# Antibody recognition of a Pseudonocardia cupin

The target is an (S)-ureidoglycine aminohydrolase cupin domain-containing protein from Pseudonocardia.

Target sequence: MSQLLGNAFSAELDWKPKTPTLRTGARYLDSLTADTAVDVWGAEVGEYEGVTADEIFVVLEGKAEVTFHRTGETIVIGPGDIVRLFAGDTDTWRTIETIRKVSFYVPPVESGS

Starting antibody Fv, each chain numbered sequentially: VH: QVQLQHSGGGLEQPGGSLRISCAASGFTFSKFALSWVRQAPGKGLQWVSTIGASGVSTHYADSVRGRFTVSRDTSKNMVYLQMNSLRVEDTALYYCVKFDAEQSFWGQGTLVTVSS VL: DIQMTQSPATLSVSPGETVTLSCRASQSILDAVAWYRHKAGQAPMILVSGASTRPSGAPARFSGSGYGTEFTLTITSLQSEDFAVYYCLQFYSLRRTFGQGTKVEVK

Co-folded model of the target and the binder:
């Protein structure tokens, strides 16, 4: 029997300041285990830095550039893109159009541990 | 093969201006942030500036902020450092650098000398 | 800006010795530090990244450790090419600051 957790497009986000000029928002949906969770997340237009987590996310709306500090590599993401992030890095998000994504926080990759 | 080739450089007077350039090849230029690093005579390596892949995000060491401008031209695979209000302490060998976890790639360096 | 402070400034040692170099960050940078060896006239060579990972091509005699603000590079059995200047670099930020360097010279 499956349980409906919510709707990723319509979930109301709890927006909080990330920098003086932009907010990020989240809506927690479920915690599957101690190391797993699912939420809906958003970010307003602007630039900010963060620490990566072990996650897979799907972009629903918006557009952003994500630059990984270790390599300087940048990916451009938009609706439908699926991205895997690994914990322990830092990145810079330049949000061009307000982002909405669904995120699945996952256990660390065992072959990489 | 990643290559970073410098041009420009030379001698300027204090208060003068100079532009140095870096031609990039061997990687997808538009996907990577690039940095300028310098080494003054008898001194260590000093980070100067970083420019994001699209050219919009720019970062500067405090010692050069307000005087130096980093830019890029994706159609030419070029990175530029415009150096205004030059000071004697800006005398250094300037490197264009592509940092990476497995290797960092350094250009050959271009010498900028600031003296009266 | 994140300041990286290296110690000692200079080491005078003999070939074959084991040495440890230190680097302190002005704030936590997790493990986002790399170590470079720089010989005059050559490009800097990365020896360790992510505090403790040795990139492909880096000699096995180099090892690193640390997390947060305190980091070390250990060189076992110094070779002739190891008499050089060593830098730590933080990549926690795109404002990629270097330590001032540690010169390792022959005694």

All structures and binding effects described here are computed, and none has been tested by experiment.

## Heavy F32→Y/D100→S

Heavy F32 rests against target E73, while heavy D100 grazes target R70 and T71. What these mutations do to predicted binding is weaken it sharply. The mutant has no reliable pose, so the cause is unclear, though D100→S removes a negative charge near the target's arginine.

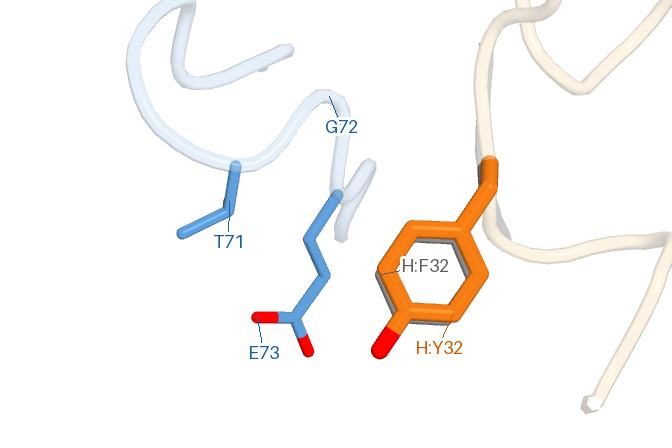
Heavy F32→Y beside target T71, G72 and E73, with old side chains gray, new ones orange and target residues blue. Each close-up shows one of several predicted models, with close polar atoms joined by dashes; the text follows the consensus of the predictions, so the two can differ.

## Light F91→R/Y92→G/L94→I

Light F91 lies against target R70, and light L94 against target T67 and H69. Light Y92 covers target T90 and makes backbone hydrogen bonds to it and H69. Introduced into the incumbent, here the starting design, the mutations produce a large predicted loss in binding. No dependable pose emerges. Arginine may repel target R70, and glycine gives up the tyrosine's packing surface.

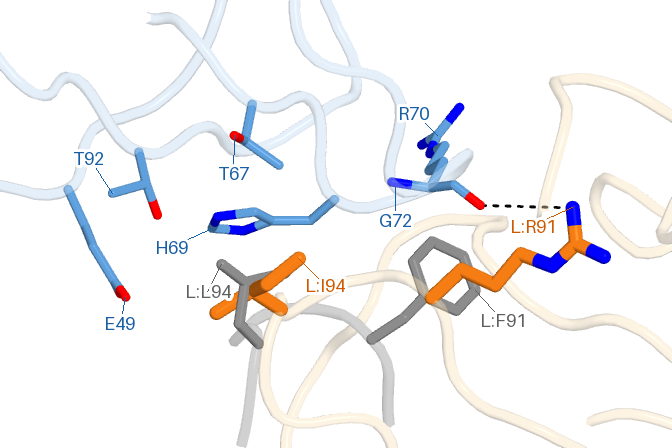
Light L94→I and F91→R with target E49, T67, H69, R70, G72 and T92.

## Heavy V56→D/A101→N and light F91→N

Heavy V56 touches target R94, while heavy A101 and light F91 both meet target R70. This mutant is expected to lose much of its affinity, and its placement is uncertain. Arginine offers a hydrocarbon stem and a flat face as well as a charge, and polar replacements may cover these poorly.

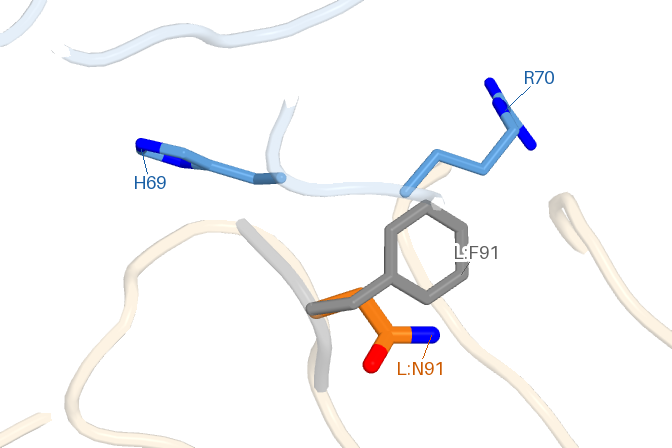
Light F91→N near target H69 and R70, with the mutant laid onto the earlier pose.

## Heavy F32→L and light L30→Q

These mutations replace the heavy-chain ring against target E73 and the light-chain leucine against target V51. The modelled hold on the target becomes far looser. Without a trustworthy pose, lost nonpolar packing at either site is only a plausible explanation.

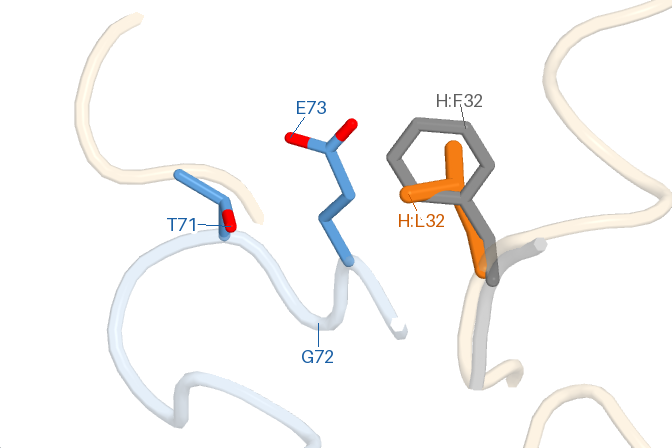
Heavy F32→L beside target T71, G72 and E73.

## Heavy K31→R/F99→W/A101→I

Heavy K31 pairs backbone to backbone with target T74, heavy F99 skims target R70 and T71, and heavy A101 abuts R70. Should these mutations be made, recognition is predicted to deteriorate. Yet heavy R31 keeps the backbone bond and adds a salt bridge to target E73, heavy F32 reaches T71, and the other mutated positions keep their contacts. The contacts do not explain the loss.

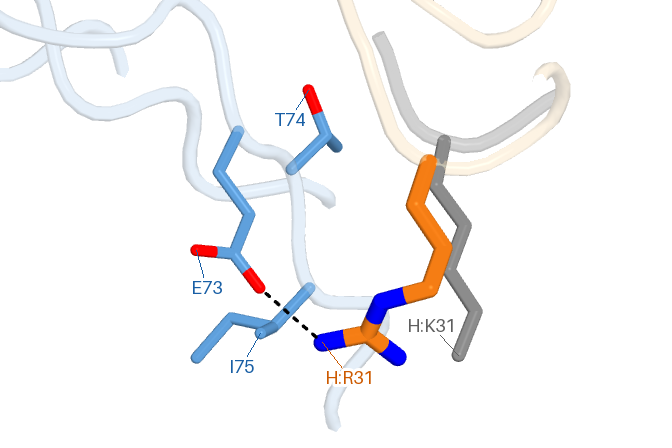
Heavy K31→R with target E73, T74 and I75.

## Light Y92→W/S93→G

Light Y92 engages target H69 and T90, and light S93 brushes target E49 and H69. The pair is predicted to weaken binding greatly, leaving no credible pose. The larger ring may fit badly, or glycine may loosen a loop whose backbone bonds to the target.

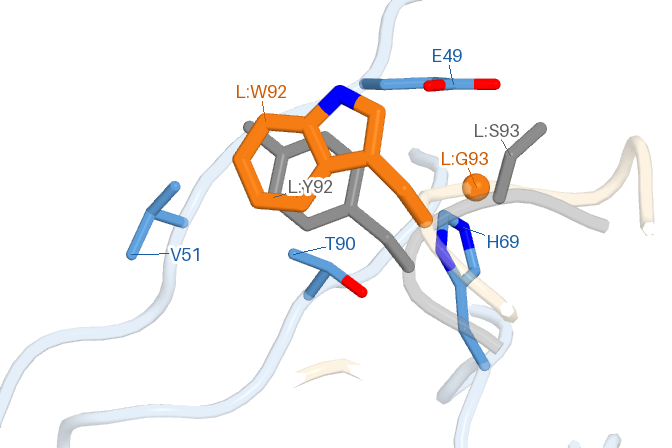
Light Y92→W/S93→G near target E49, V51, H69 and T90, with the mutant laid onto the earlier pose.

## Heavy S54→N/F99→L and light F91→P

Heavy S54 hydrogen-bonds to target E65 and R94. Heavy F99 grazes target R70 and T71, and light F91 leans on R70. In the incumbent, these mutations bring a steep loss in computed binding. The pose is unresolved, but proline could distort the light-chain loop, and asparagine may not reproduce serine's short-range bonds.

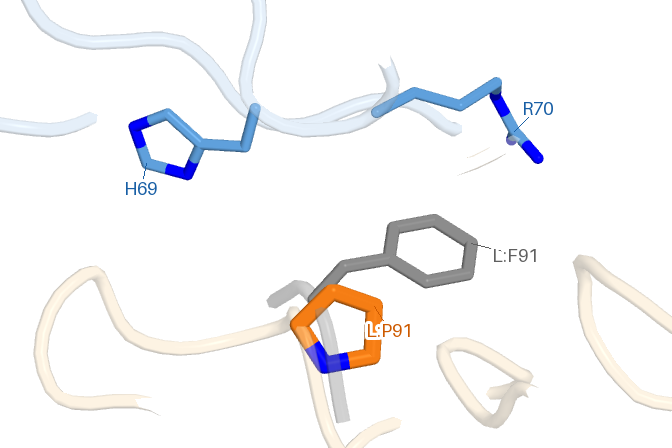
Light F91→P near target H69 and R70, with the mutant laid onto the earlier pose.

## Heavy S57→G and light Y92→R

Heavy S57 hydrogen-bonds to target E47, and light Y92 sits over target T90. The mutant is expected to have far lower affinity, and it cannot be placed with confidence. Losing either the serine hydroxyl or the aromatic ring could be responsible.

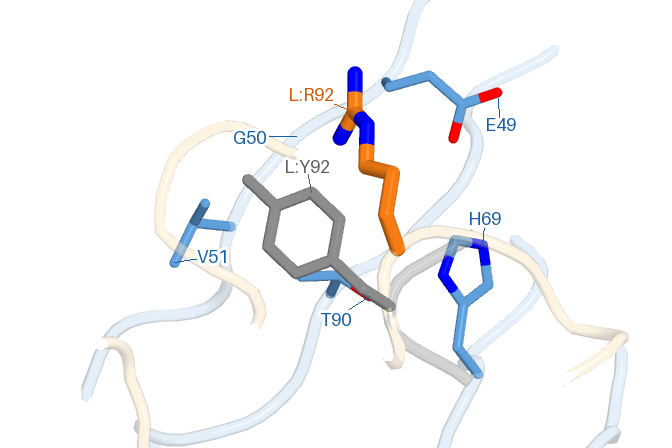
Light Y92→R with target E49, G50, V51, H69 and T90.

## Heavy G52→L/F99→Q

Heavy G52 makes no lasting contact, and heavy F99 only skirts target R70 and T71. With both changed, the predicted hold is tighter, and this mutant becomes the incumbent.

Heavy L52 now packs against target T67, while heavy Q99 stays peripheral. Light L94 trades T67 for target T92 and gains a backbone hydrogen bond to target E49. Leucine probably fills space that glycine left empty, though the two mutations are not separated here.

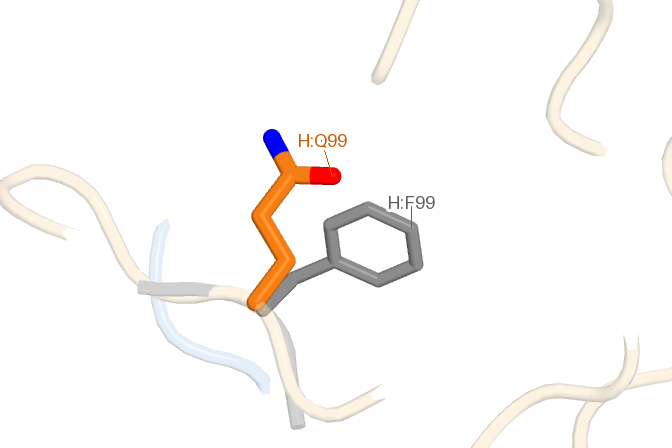
Heavy F99→Q, with no target residue near enough to be drawn.

## Light L30→M/F91→Y

Light L30 contacts target V51, and light F91 contacts target R70. Should both be replaced, predicted recognition continues essentially unaltered, so the incumbent stays. Methionine keeps V51 and also reaches target D89, while tyrosine keeps R70. Both seem to do much the same job as their predecessors.

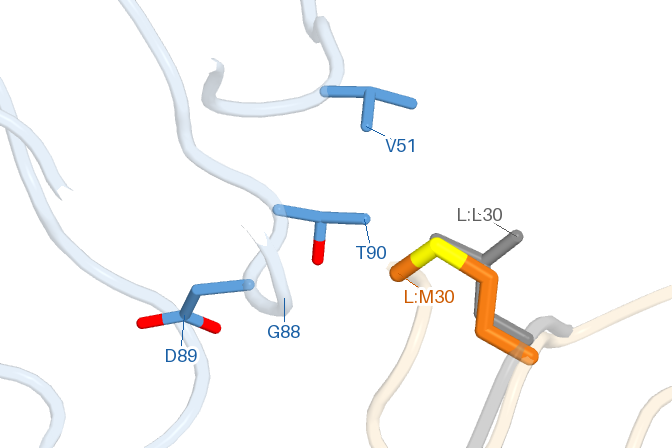
Light L30→M with target V51, G88, D89 and T90.

## Heavy A33→L and light F91→L

Heavy A33 lies against target G72 and shares a backbone hydrogen bond with it, while light F91 flanks target R70. The mutations leave predicted binding about as it is and are not kept.

Heavy L33 preserves the G72 contacts, as suits a bond made by the main chain. Light L91 only grazes the target, heavy A101 lets go of R70, and light L94 loses its bond to target E49. Why these losses cost so little is unclear.

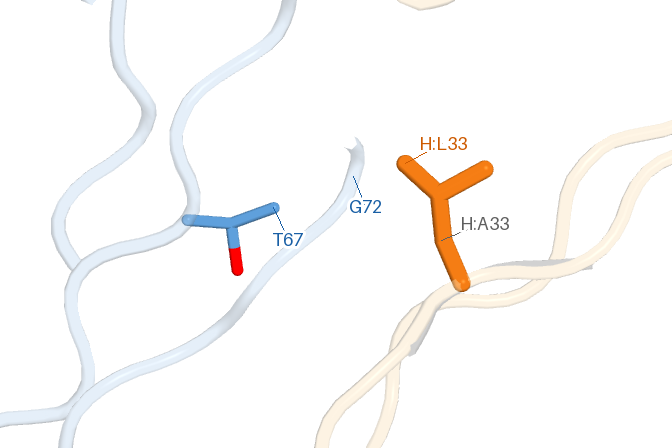
Heavy A33→L beside target T67 and G72.

## Heavy L52→N/A101→D

Heavy L52 covers target T67, and heavy A101 both touches target R70 and bonds to its backbone. Introduced into the incumbent, the pair causes a large predicted loss in binding.

Heavy N52 merely brushes target E65, heavy D101 forms no salt bridge with R70, and light L94 loses its E49 bond and T92 packing on the target. Close fit appears to matter more here than an opposite charge nearby.

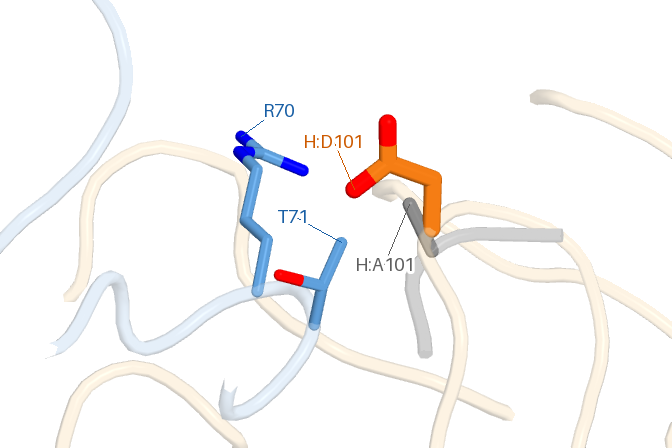
Heavy A101→D near target R70 and T71.

## Heavy D100→A and light R96→D

Heavy D100 rests on target T71, and light R96 hydrogen-bonds to the backbone of target H69. The mutant is expected to keep roughly the incumbent's affinity and does not replace it. Heavy A100 makes only glancing contact, light D96 makes no steady one, and heavy A101 releases target R70. Neither original side chain seems essential, although opposing effects could cancel.

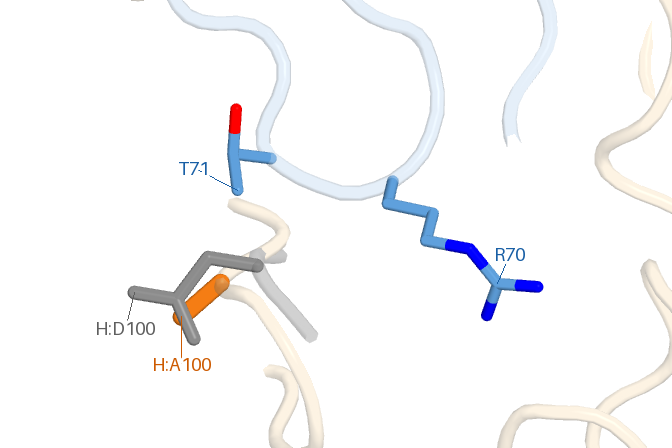
Heavy D100→A near target R70 and T71.

## Heavy Q99→F and light F91→Y

Heavy Q99 skims target R70, T71 and G72, while light F91 presses on R70. After these mutations the modelled hold is tighter, giving a new incumbent.

The restored heavy F99 now packs against R70, as does light Y91, and aromatic rings suit arginine's flat, charged group. Light F91→Y brought no gain alongside L30→M, so the benefit may come from phenylalanine or from the combination.

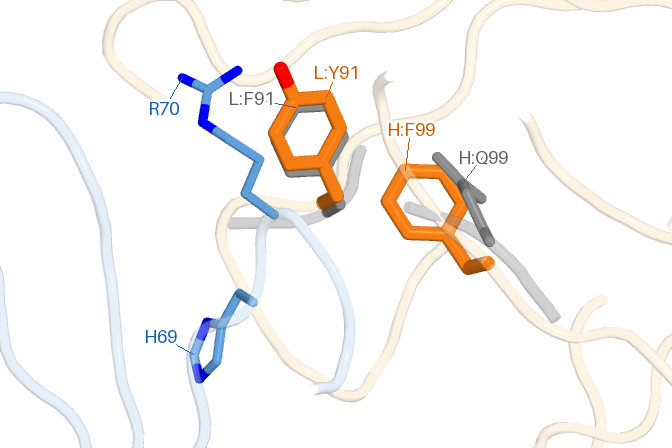
Light F91→Y and heavy Q99→F with target H69 and R70.

## Heavy S57→K and light Y92→L/S93→N

Heavy S57 and light S93 hydrogen-bond to target E47 and E49, respectively. Light Y92 spans target V51 and T90, with backbone bonds to H69 and T90. Should all be replaced, predicted recognition deteriorates severely.

Heavy K57 touches E47 without a salt bridge, light L92 retains only the T90 bond, and light N93 loses the E49 bond. Light R96 gains a bond to the target R70 backbone, but heavy A53, S54 and V56 lose contacts with target T74, E65 and R94. The damage is wide enough to suggest a shifted fit.

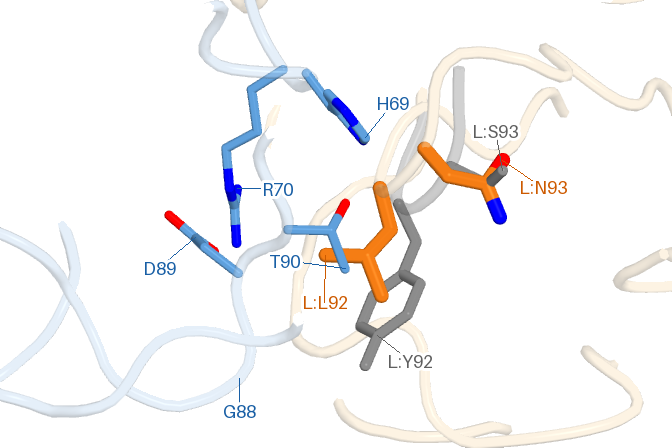
Light Y92→L/S93→N with target H69, R70, G88, D89 and T90, the old binder laid onto the new pose.

## Heavy L52→I/F99→M and light D31→N

Heavy L52 meets target T67, heavy F99 meets target R70, and light D31 grazes target R70 and G88. What the mutations do to computed binding is weaken it.

Heavy I52 and M99 make only faint contact, and light N31 just skims G88. Heavy E102 gains a salt bridge to R70, but heavy A53, heavy H59 and light Y92 lose contacts with target T74, E47 and V51, respectively. Side-chain shape seems to count beyond hydrophobicity alone.

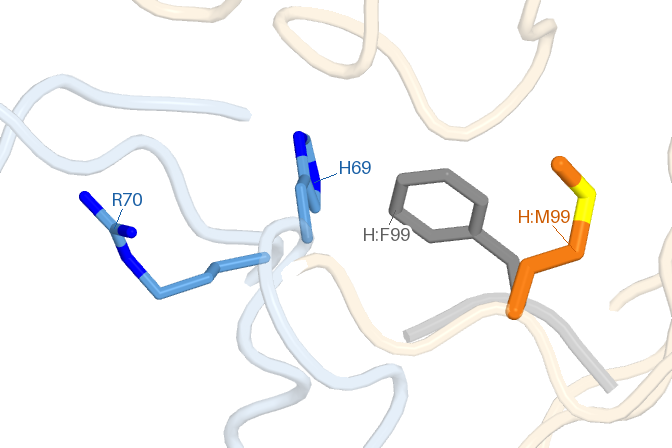
Heavy F99→M near target H69 and R70.

## Light S93→A/L94→I/R96→Y

Light S93 hydrogen-bonds to target E49, light L94 lies against target H69 and T92, and light R96 bonds to the H69 backbone. Introduced into the incumbent, these mutations produce a predicted gain in binding and are kept.

Light I94 packs against E49 and H69, with a backbone bond to E49. Light A93 only brushes those residues, and light Y96 has no steady contact. Better packing may outweigh the lost side-chain bonds, but no single mutation can be credited, and L94→I also appeared in a mutant that fared badly.

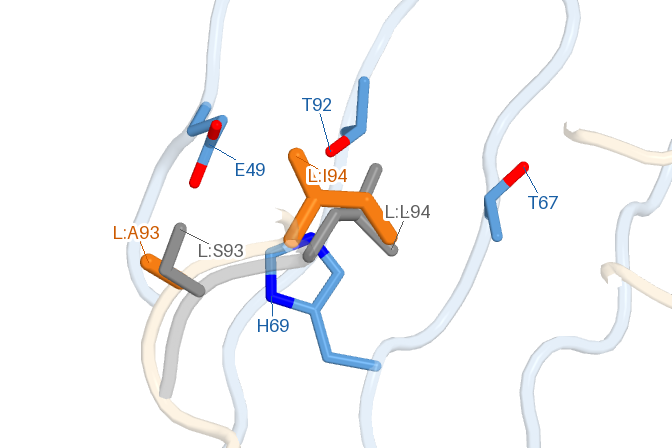
Light L94→I and S93→A with target E49, T67, H69 and T92.

## The resulting antibody

The best design carries heavy G52→L and light F91→Y/S93→A/L94→I/R96→Y. It is predicted to bind far better than the start, with a confidently modelled interface.

Final sequence: VH: QVQLQHSGGGLEQPGGSLRISCAASGFTFSKFALSWVRQAPGKGLQWVSTILASGVSTHYADSVRGRFTVSRDTSKNMVYLQMNSLRVEDTALYYCVKFDAEQSFWGQGTLVTVSS VL: DIQMTQSPATLSVSPGETVTLSCRASQSILDAVAWYRHKAGQAPMILVSGASTRPSGAPARFSGSGYGTEFTLTITSLQSEDFAVYYCLQYYAIRYTFGQGTKVEVK

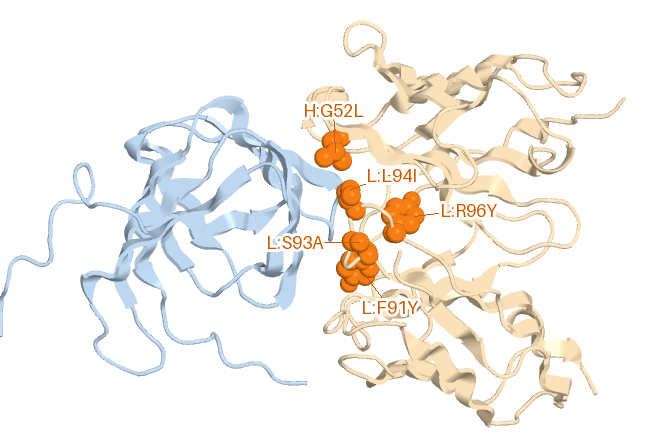
The final complex, with the target pale blue, the binder pale orange and side chains that differ from the start as orange spheres.

## What this target asks of a binder

The predictions favor close packing around the target's H69–T71 loop. Target R70 is best met by aromatic rings at heavy 99 and light 91, with a small alanine at heavy 101. Leucine at heavy 52 covers target T67 and T92, isoleucine at light 94 meets target E49 and H69, and tyrosine at light 92 spans target V51 and T90.

They also favor keeping the backbone bonds from heavy 31 and 33 to target T74 and G72, heavy F32 against target E73, and heavy V56 against target R94. Heavy S54, S57 and H59 supply hydrogen bonds to target E65 and E47.

Since mutations always came in groups, the cautions are provisional. The models discourage replacing light Y92, heavy F32 or those serines, enlarging heavy 101, and putting arginine, asparagine or proline at light 91. Above all, they discourage trading a snug fit for a salt bridge.